Sequence variants of a minibinder against transcription factor E

The site on transcription factor E from the TACK group of archaea posed a problem of mixed chemistry. Its helices placed leucine, valine and isoleucine among glutamates and many lysines and arginines, so a binder had to cover nonpolar surface while accommodating the charges around it. All structures and outcomes described here were predicted, and none came from measurement.

Target sequence: MMYYDKESIEVLLRLILELCGEDAVKVVKVLLNEAEANDDTLAEKSGMRLNQVRRVLYDLLDKQLVVYKRDVDKERGYYIYTWSLNREGLREIIRERKRLVLARLKERLQYEEQNMFFACPNGCIKRMTFDKAMEQQFKCPLCGSMLQNFDNSKILNKLRLKIESLERDLAHR

Starting 63-residue minibinder: NDEEDDEYEFLEMMAEYFAKEEGGTKEEVKEAKDLVKALKKGESVKKYPKNPFYFWIMILKNI

Folding the sequences together gives this model.
């Protein structure tokens, strides 16, 4: 069973917009409400023409974002296609994006741990690394004041907390 | 409050970092920072729908 809160739905719809465009977002919104639907129902509830819905559904299918089941209408002798979200696939795509964020956090943590930083006491410039401060003889290029050690412990703490939180989130399922 | 201000300062720093490291344009970097400022103020973020770093910022904010 897939649990969606408002923020998870927003993230999902943003992902669909990025991958498949605005028309796909309309179709996915209906599938979030209806759990499953045929193309006629999707056209009716999305306000799109049937051919537009079908193009969107096949684009979503091609990207493994939806699935379908096919049944036979024995009275009428034709197939009925019922569409639904590929909920496990979507969950895994979101988790992979979270792993990318985690990797970037760890890279930034390493950078912050491996460097000392210096800044102008007058606020003229952004902080710089020790190596860059040495190149300028520890003097601010704008005001000439002696550069001072910049304590990055708040940044380190925030990075460590976010890494731990994201690792916990990824391990939770 | 000071803890919330620290949180949004961190998010803005990371938004800039993500945008630059992923090859974002100068405009995309600015938009990523503006997105964080809008989130802090409780403003609508609908005007940033195409910024490729929206997803990263929202993940970071929500954890």

Each design was made from the current lead, initially the starting sequence, and compared with it. All mutations were in the binder.

Design 1. Glutamate 16 was changed to histidine and leucine 60 to proline. Glu16, in helix 1, had formed a salt bridge with target Lys126. Leu60, in helix 3, had rested against target Leu105 and Lys162, with a backbone hydrogen bond to the latter. The design was predicted to bind far worse, and it could not be placed reliably on the target. Proline lacks the amide hydrogen needed within a helix and may have disrupted helix 3, although the two mutations were not tested separately.

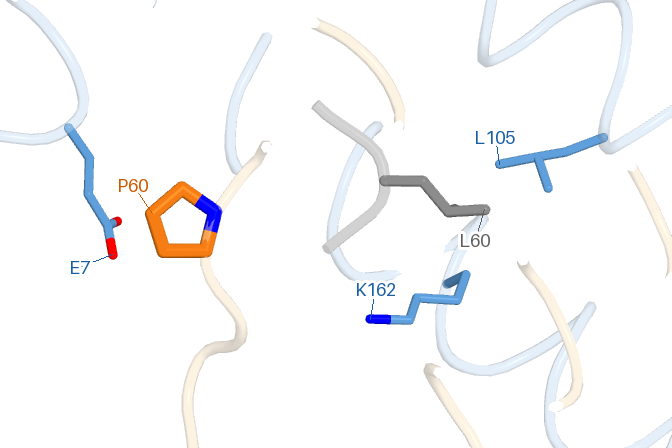
Leucine 60 to proline, overlaid on the earlier pose near target Glu7, Leu105 and Lys162, with the old side chain gray, the new one orange and target residues blue. Each close-up shows one of several predicted models, with close polar atoms joined by dashes; the text counts only contacts that most of the models share.

Design 2. Phenylalanine 10, which lay in helix 1 against target Lys158, Leu159 and Lys162, was mutated to tryptophan. The calculation disfavored the change. Trp10 kept those neighbors and also reached target Leu105, but packing shifted elsewhere. Binder Leu60 exchanged target Lys162 for Val101, binder Tyr17 left target Arg104, and binder Asn62 met target Glu7. The larger ring may have fitted only at the expense of the surrounding interface.

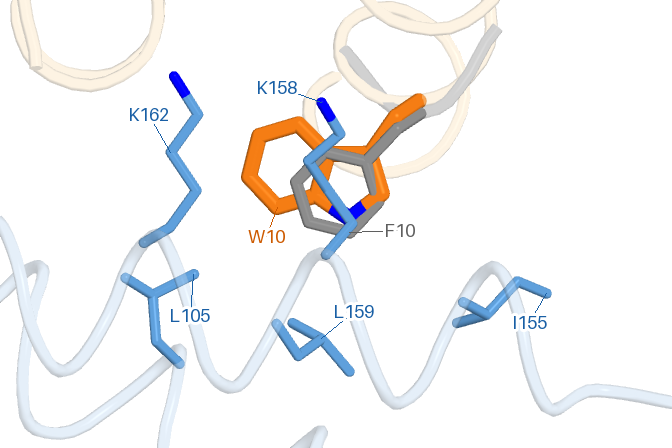
Phenylalanine 10 to tryptophan, with target Leu105, Ile155, Lys158, Leu159 and Lys162.

Design 3. Phenylalanine 18 was changed to tryptophan and lysine 50 to arginine. Phe18, in helix 1, had leaned on target Arg104, while Lys50, in the loop before helix 3, had no consistent partner. Predicted binding was about the same, and the current lead was retained. Trp18 added target Val101 and Arg50 grazed target Arg14, but binder Tyr17 lost its contact with target Arg104. The gains and the loss may have cancelled.

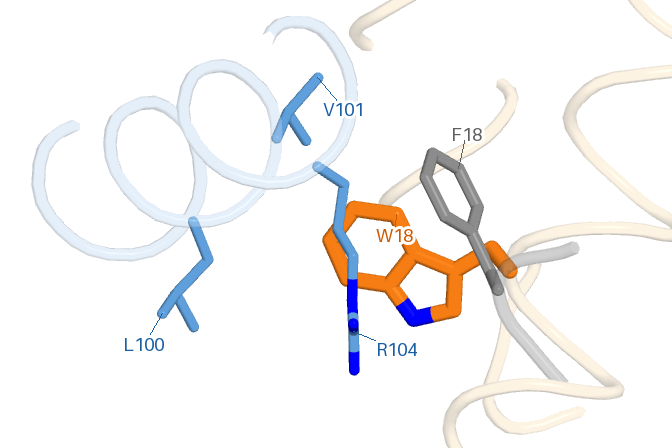
Phenylalanine 18 to tryptophan, with target Leu100, Val101 and Arg104.

Design 4. Methionine 13, a helix 1 residue in contact with target Arg108 and Ile155, was mutated to leucine. The calculation showed no real preference, and the mutation was not kept. Leu13 touched only Ile155, suggesting that the methionine's reach to Arg108 contributed little.

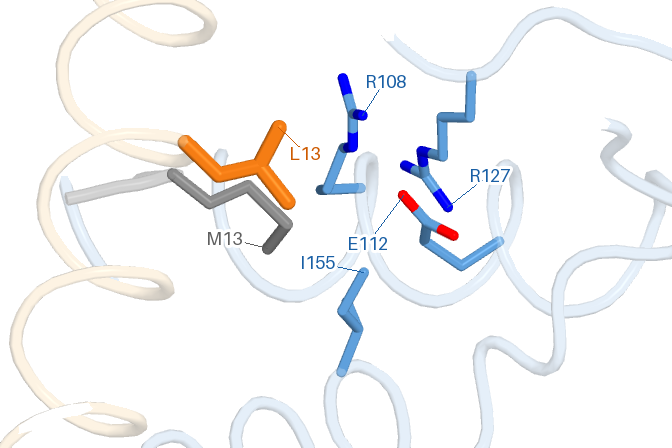
Methionine 13 to leucine, with target Arg108, Glu112, Arg127 and Ile155.

Design 5. Phenylalanine 18 was changed to proline and glutamate 22 to asparagine. Both helix 1 residues had engaged target Arg104, the first by packing and the second through a salt bridge. The modelled interface deteriorated sharply. The binder shifted, leaving Pro18 brushing target Arg108 and Asn22 without a stable partner. Binder Tyr17 and Ile59 lost target Arg104 and Arg97, respectively, although binder Glu9 paired with target Lys154. A distorted helix, the missing ring and the missing charge could each have contributed.

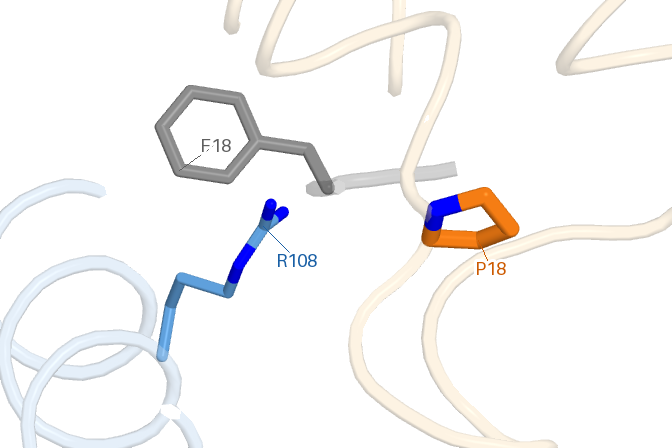
Phenylalanine 18 to proline near target Arg108, with the earlier binder overlaid on the new pose.

Design 6. Leucine 60, the helix 3 neighbor of target Leu105 and Lys162, was mutated to phenylalanine. The result was a poorer predicted binder. Phe60 preserved both contacts and the backbone hydrogen bond, but binder Phe10 no longer lay against target Lys162. Because positions 10 and 60 shared this lysine, extra bulk at either one probably crowded the other.

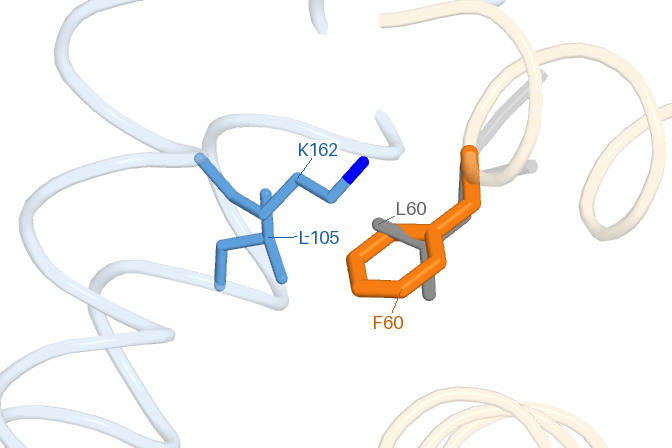
Leucine 60 to phenylalanine, with target Leu105 and Lys162.

Design 7. Aspartate 6, which formed a salt bridge with target Lys154 from early in helix 1, was mutated to tryptophan. The design was predicted to bind better and became the current lead. Trp6 lay across target Lys154, Ile155 and Lys158. Lysine carries a hydrocarbon stem beneath its charge, and covering such surface may have been worth more than an exposed ion pair. Removing an aspartate from a very acidic stretch of helix may also have helped.

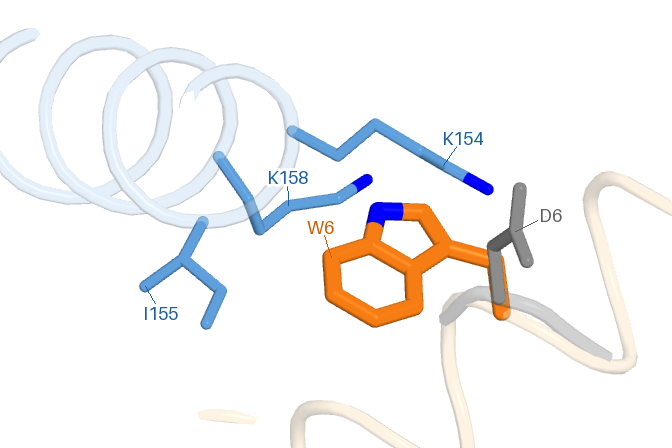
Aspartate 6 to tryptophan, with target Lys154, Ile155 and Lys158.

Design 8. Phenylalanine 10, whose ring sat among target Lys158, Leu159 and Lys162, was mutated to leucine. The calculation strongly disfavored this design and gave no dependable binding arrangement from which to read contacts. Together with design 2, the result suggested a closely fitted site, which leucine underfilled and tryptophan overfilled.

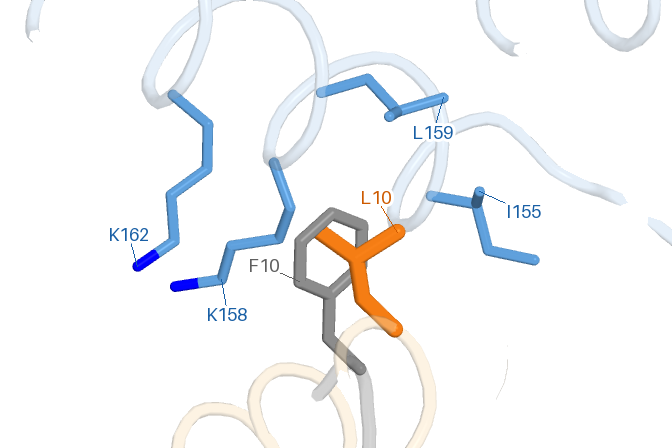
Phenylalanine 10 to leucine, with target Ile155, Lys158, Leu159 and Lys162.

Design 9. Methionine 13 was changed to valine and proline 49 to phenylalanine. Met13 had contacted target Arg108 and Ile155, and Pro49, in the loop, had made a backbone hydrogen bond to target Arg14. The modelled interface improved, and both mutations were carried forward. Val13 only skimmed the methionine's partners, whereas Phe49 kept the hydrogen bond and settled against target Leu13, Arg14 and Leu17. Binder Phe10 gained target Ile155, and binder Lys50 paired with target Glu22. Binder Glu21 lost its salt bridge to target Arg104, and binder Tyr48 its backbone hydrogen bond to target Arg14. The added nonpolar contact in the loop was a plausible cause, but neither mutation was made alone.

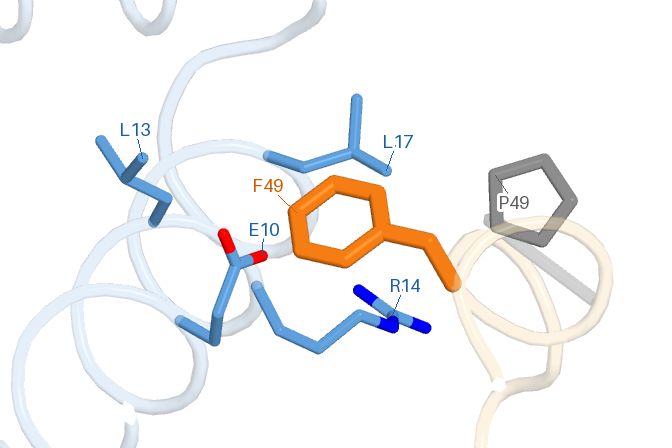
Proline 49 to phenylalanine near target Glu10, Leu13, Arg14 and Leu17, with the earlier binder overlaid on the new pose.

Design 10. Phenylalanine 49, which covered target Leu13, Arg14 and Leu17, was mutated to valine. The design was predicted to bind worse. Val49 reached only Leu17 and lacked the backbone hydrogen bond. Binder Lys50 also parted from target Glu22, and binder Tyr54 from target Glu10. With Val13 unchanged, this comparison supported a contribution from Phe49 itself, whose ring probably helped to seat the loop.

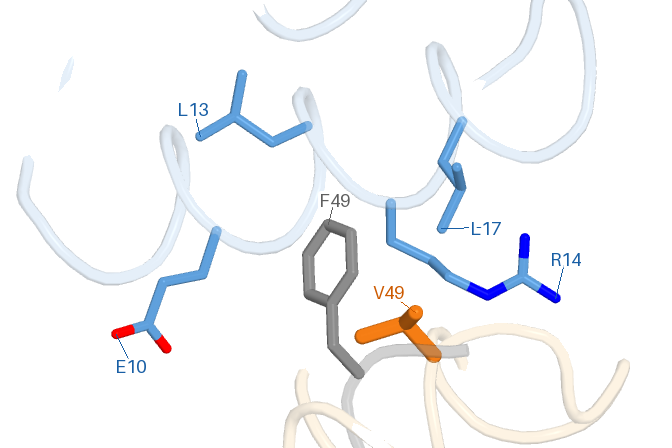
Phenylalanine 49 to valine, with target Glu10, Leu13, Arg14 and Leu17.

Design 11. Proline 52 was changed to tyrosine in the loop, and methionine 58 to valine in helix 3. They had made only glancing contact with target Arg14 and Val11, respectively. The pair was disfavored by the calculation. Both new residues stayed marginal, with Val58 also brushing target Glu10. Binder Glu21 regained its salt bridge, but binder Phe49 lost target Leu13 and binder Tyr54 lost target Glu10. A looser loop or valine's low helix propensity may have been responsible, though the contacts did not settle the cause.

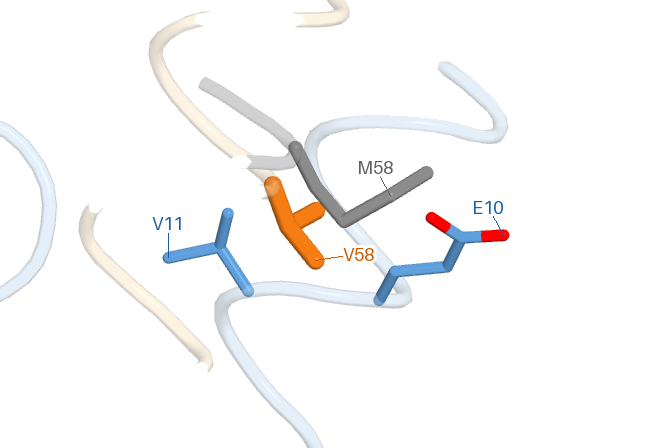
Methionine 58 to valine, with target Glu10 and Val11.

Design 12. Phenylalanine 55, near the start of helix 3, was mutated to proline. In the current lead its ring had touched target Leu15 and Arg97. The design was a better predicted binder and took over as the current lead. Pro55 sat against target Arg14 and Leu15, and binder Lys50 gained a backbone hydrogen bond to that arginine. Binder Glu21 formed both a salt bridge and a backbone hydrogen bond with target Arg104. The first turn of a helix tolerates proline well, and a compact, rigid residue there may have let the adjoining loop fit more closely.

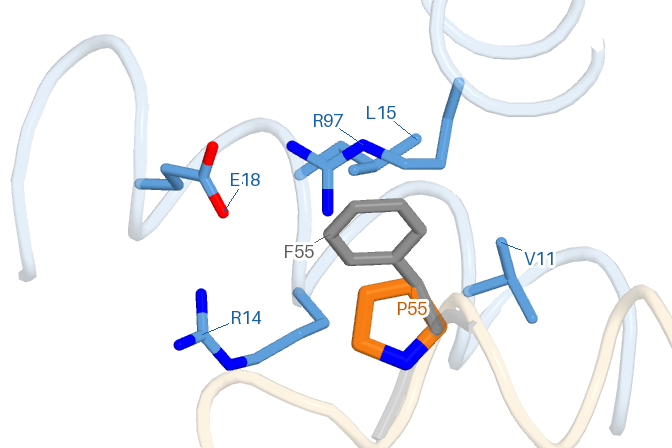
Phenylalanine 55 to proline, with target Val11, Arg14, Leu15, Glu18 and Arg97.

Design 13. Methionine 14 was changed to aspartate and phenylalanine 18 to glutamine, both in helix 1. Met14 had lain against target Arg108 and Leu159, and Phe18 against target Arg104. Predicted binding was far worse. Asp14 formed a salt bridge with Arg108 but left Leu159, and Gln18 only grazed the two arginines. Among other rearrangements, binder Tyr17 moved from target Arg104 to Tyr111, binder Phe10 lost target Ile155, and binder Lys20 approached the like charge of target Lys126. The new ion pair apparently could not replace the nonpolar packing that the two mutations together removed.

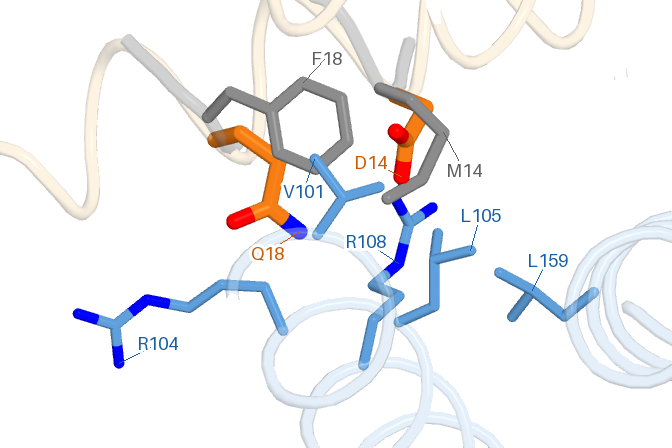
Methionine 14 to aspartate and phenylalanine 18 to glutamine, with target Val101, Arg104, Leu105, Arg108 and Leu159.

Design 14. Glutamate 3, at the beginning of helix 1 and without a persistent target contact, was mutated to asparagine. The modelled interface was essentially unchanged, and the current lead stood. Asn3 likewise found no partner, consistent with a position outside the interface.

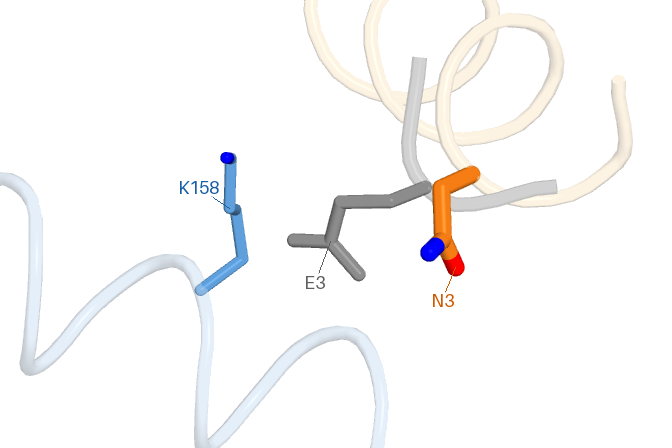
Glutamate 3 to asparagine, with target Lys158.

Design 15. Glutamate 21, in helix 1, was mutated to lysine. It had held target Arg104 through packing, a salt bridge and a backbone hydrogen bond, while lying close to the like charge of target Glu107. The design was predicted to bind about equally well and was not adopted. Lys21 kept only the packing against Arg104. Relief of the repulsion from Glu107 may have offset the lost polar bonds.

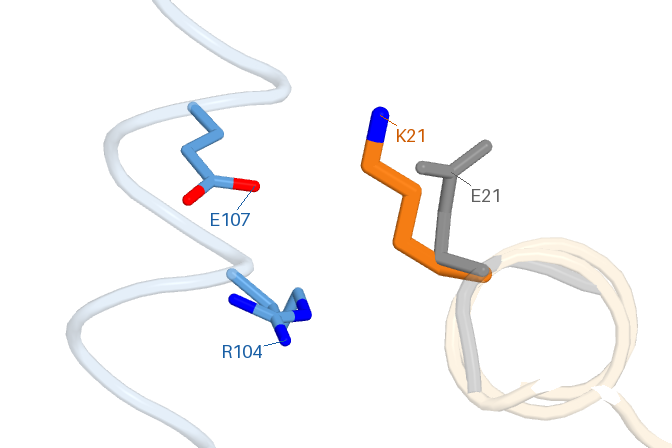
Glutamate 21 to lysine, with target Arg104 and Glu107.

Design 16. Tryptophan 6, which spanned target Lys154, Ile155 and Lys158, was mutated to isoleucine. The calculation rated the two about alike, and Trp6 was retained. Ile6 touched only Lys158. The gain in design 7 therefore probably owed more to replacing aspartate with a nonpolar residue than to the full breadth of the tryptophan ring.

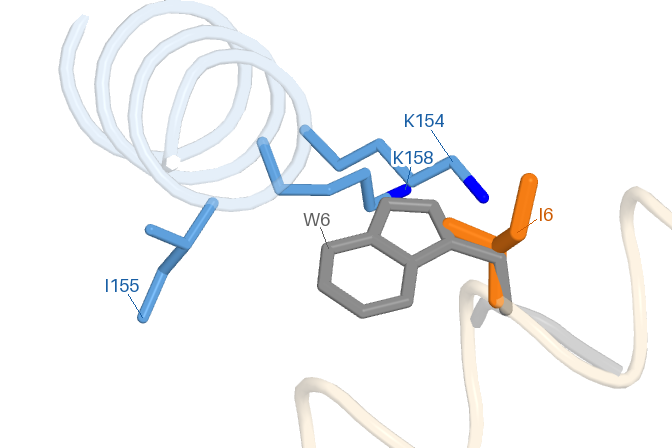
Tryptophan 6 to isoleucine, with target Lys154, Ile155 and Lys158.

Design 12 was the best of the series. It carried aspartate 6 to tryptophan, methionine 13 to valine, proline 49 to phenylalanine and phenylalanine 55 to proline. It was predicted to bind far better than the starting design, and its interface was modelled with confidence.

Final sequence: NDEEDWEYEFLEVMAEYFAKEEGGTKEEVKEAKDLVKALKKGESVKKYFKNPFYPWIMILKNI

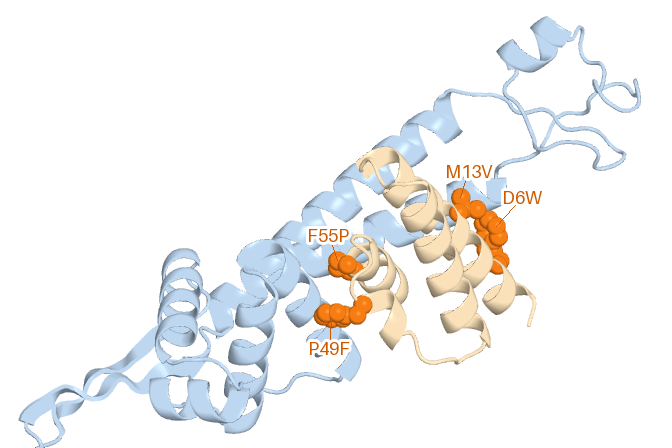
The whole final complex, with the target pale blue, the binder pale orange and the side chains that differ from the start as orange spheres.

Overall, the predictions favored a binder that laid nonpolar side chains over both the aliphatic residues of the target and the stems of its lysines and arginines. In helix 1 they favored tryptophan or isoleucine at position 6 and phenylalanine at position 10, with Met14 and an aromatic residue at 18 facing target Arg108 and Arg104. Around target Arg14 they favored phenylalanine at binder position 49 and proline at 55, accompanied by hydrogen bonds from the loop backbone. In helix 3, leucine was preferred at 60. Binder Trp56 and Ile59 covered the surface around target Val101, and binder Glu7 paired with target Lys158 and Lys162, but these were never varied. Binder positions 3, 13 and 21 tolerated the substitutions tried.

The predictions disfavored extra bulk at binder positions 10 and 60, smaller side chains at 10 and 49, and polar residues at 14 and 18 together, even when a salt bridge resulted. They also disfavored the paired change at 52 and 58, and both double mutants that placed a proline beyond the first turn of a helix.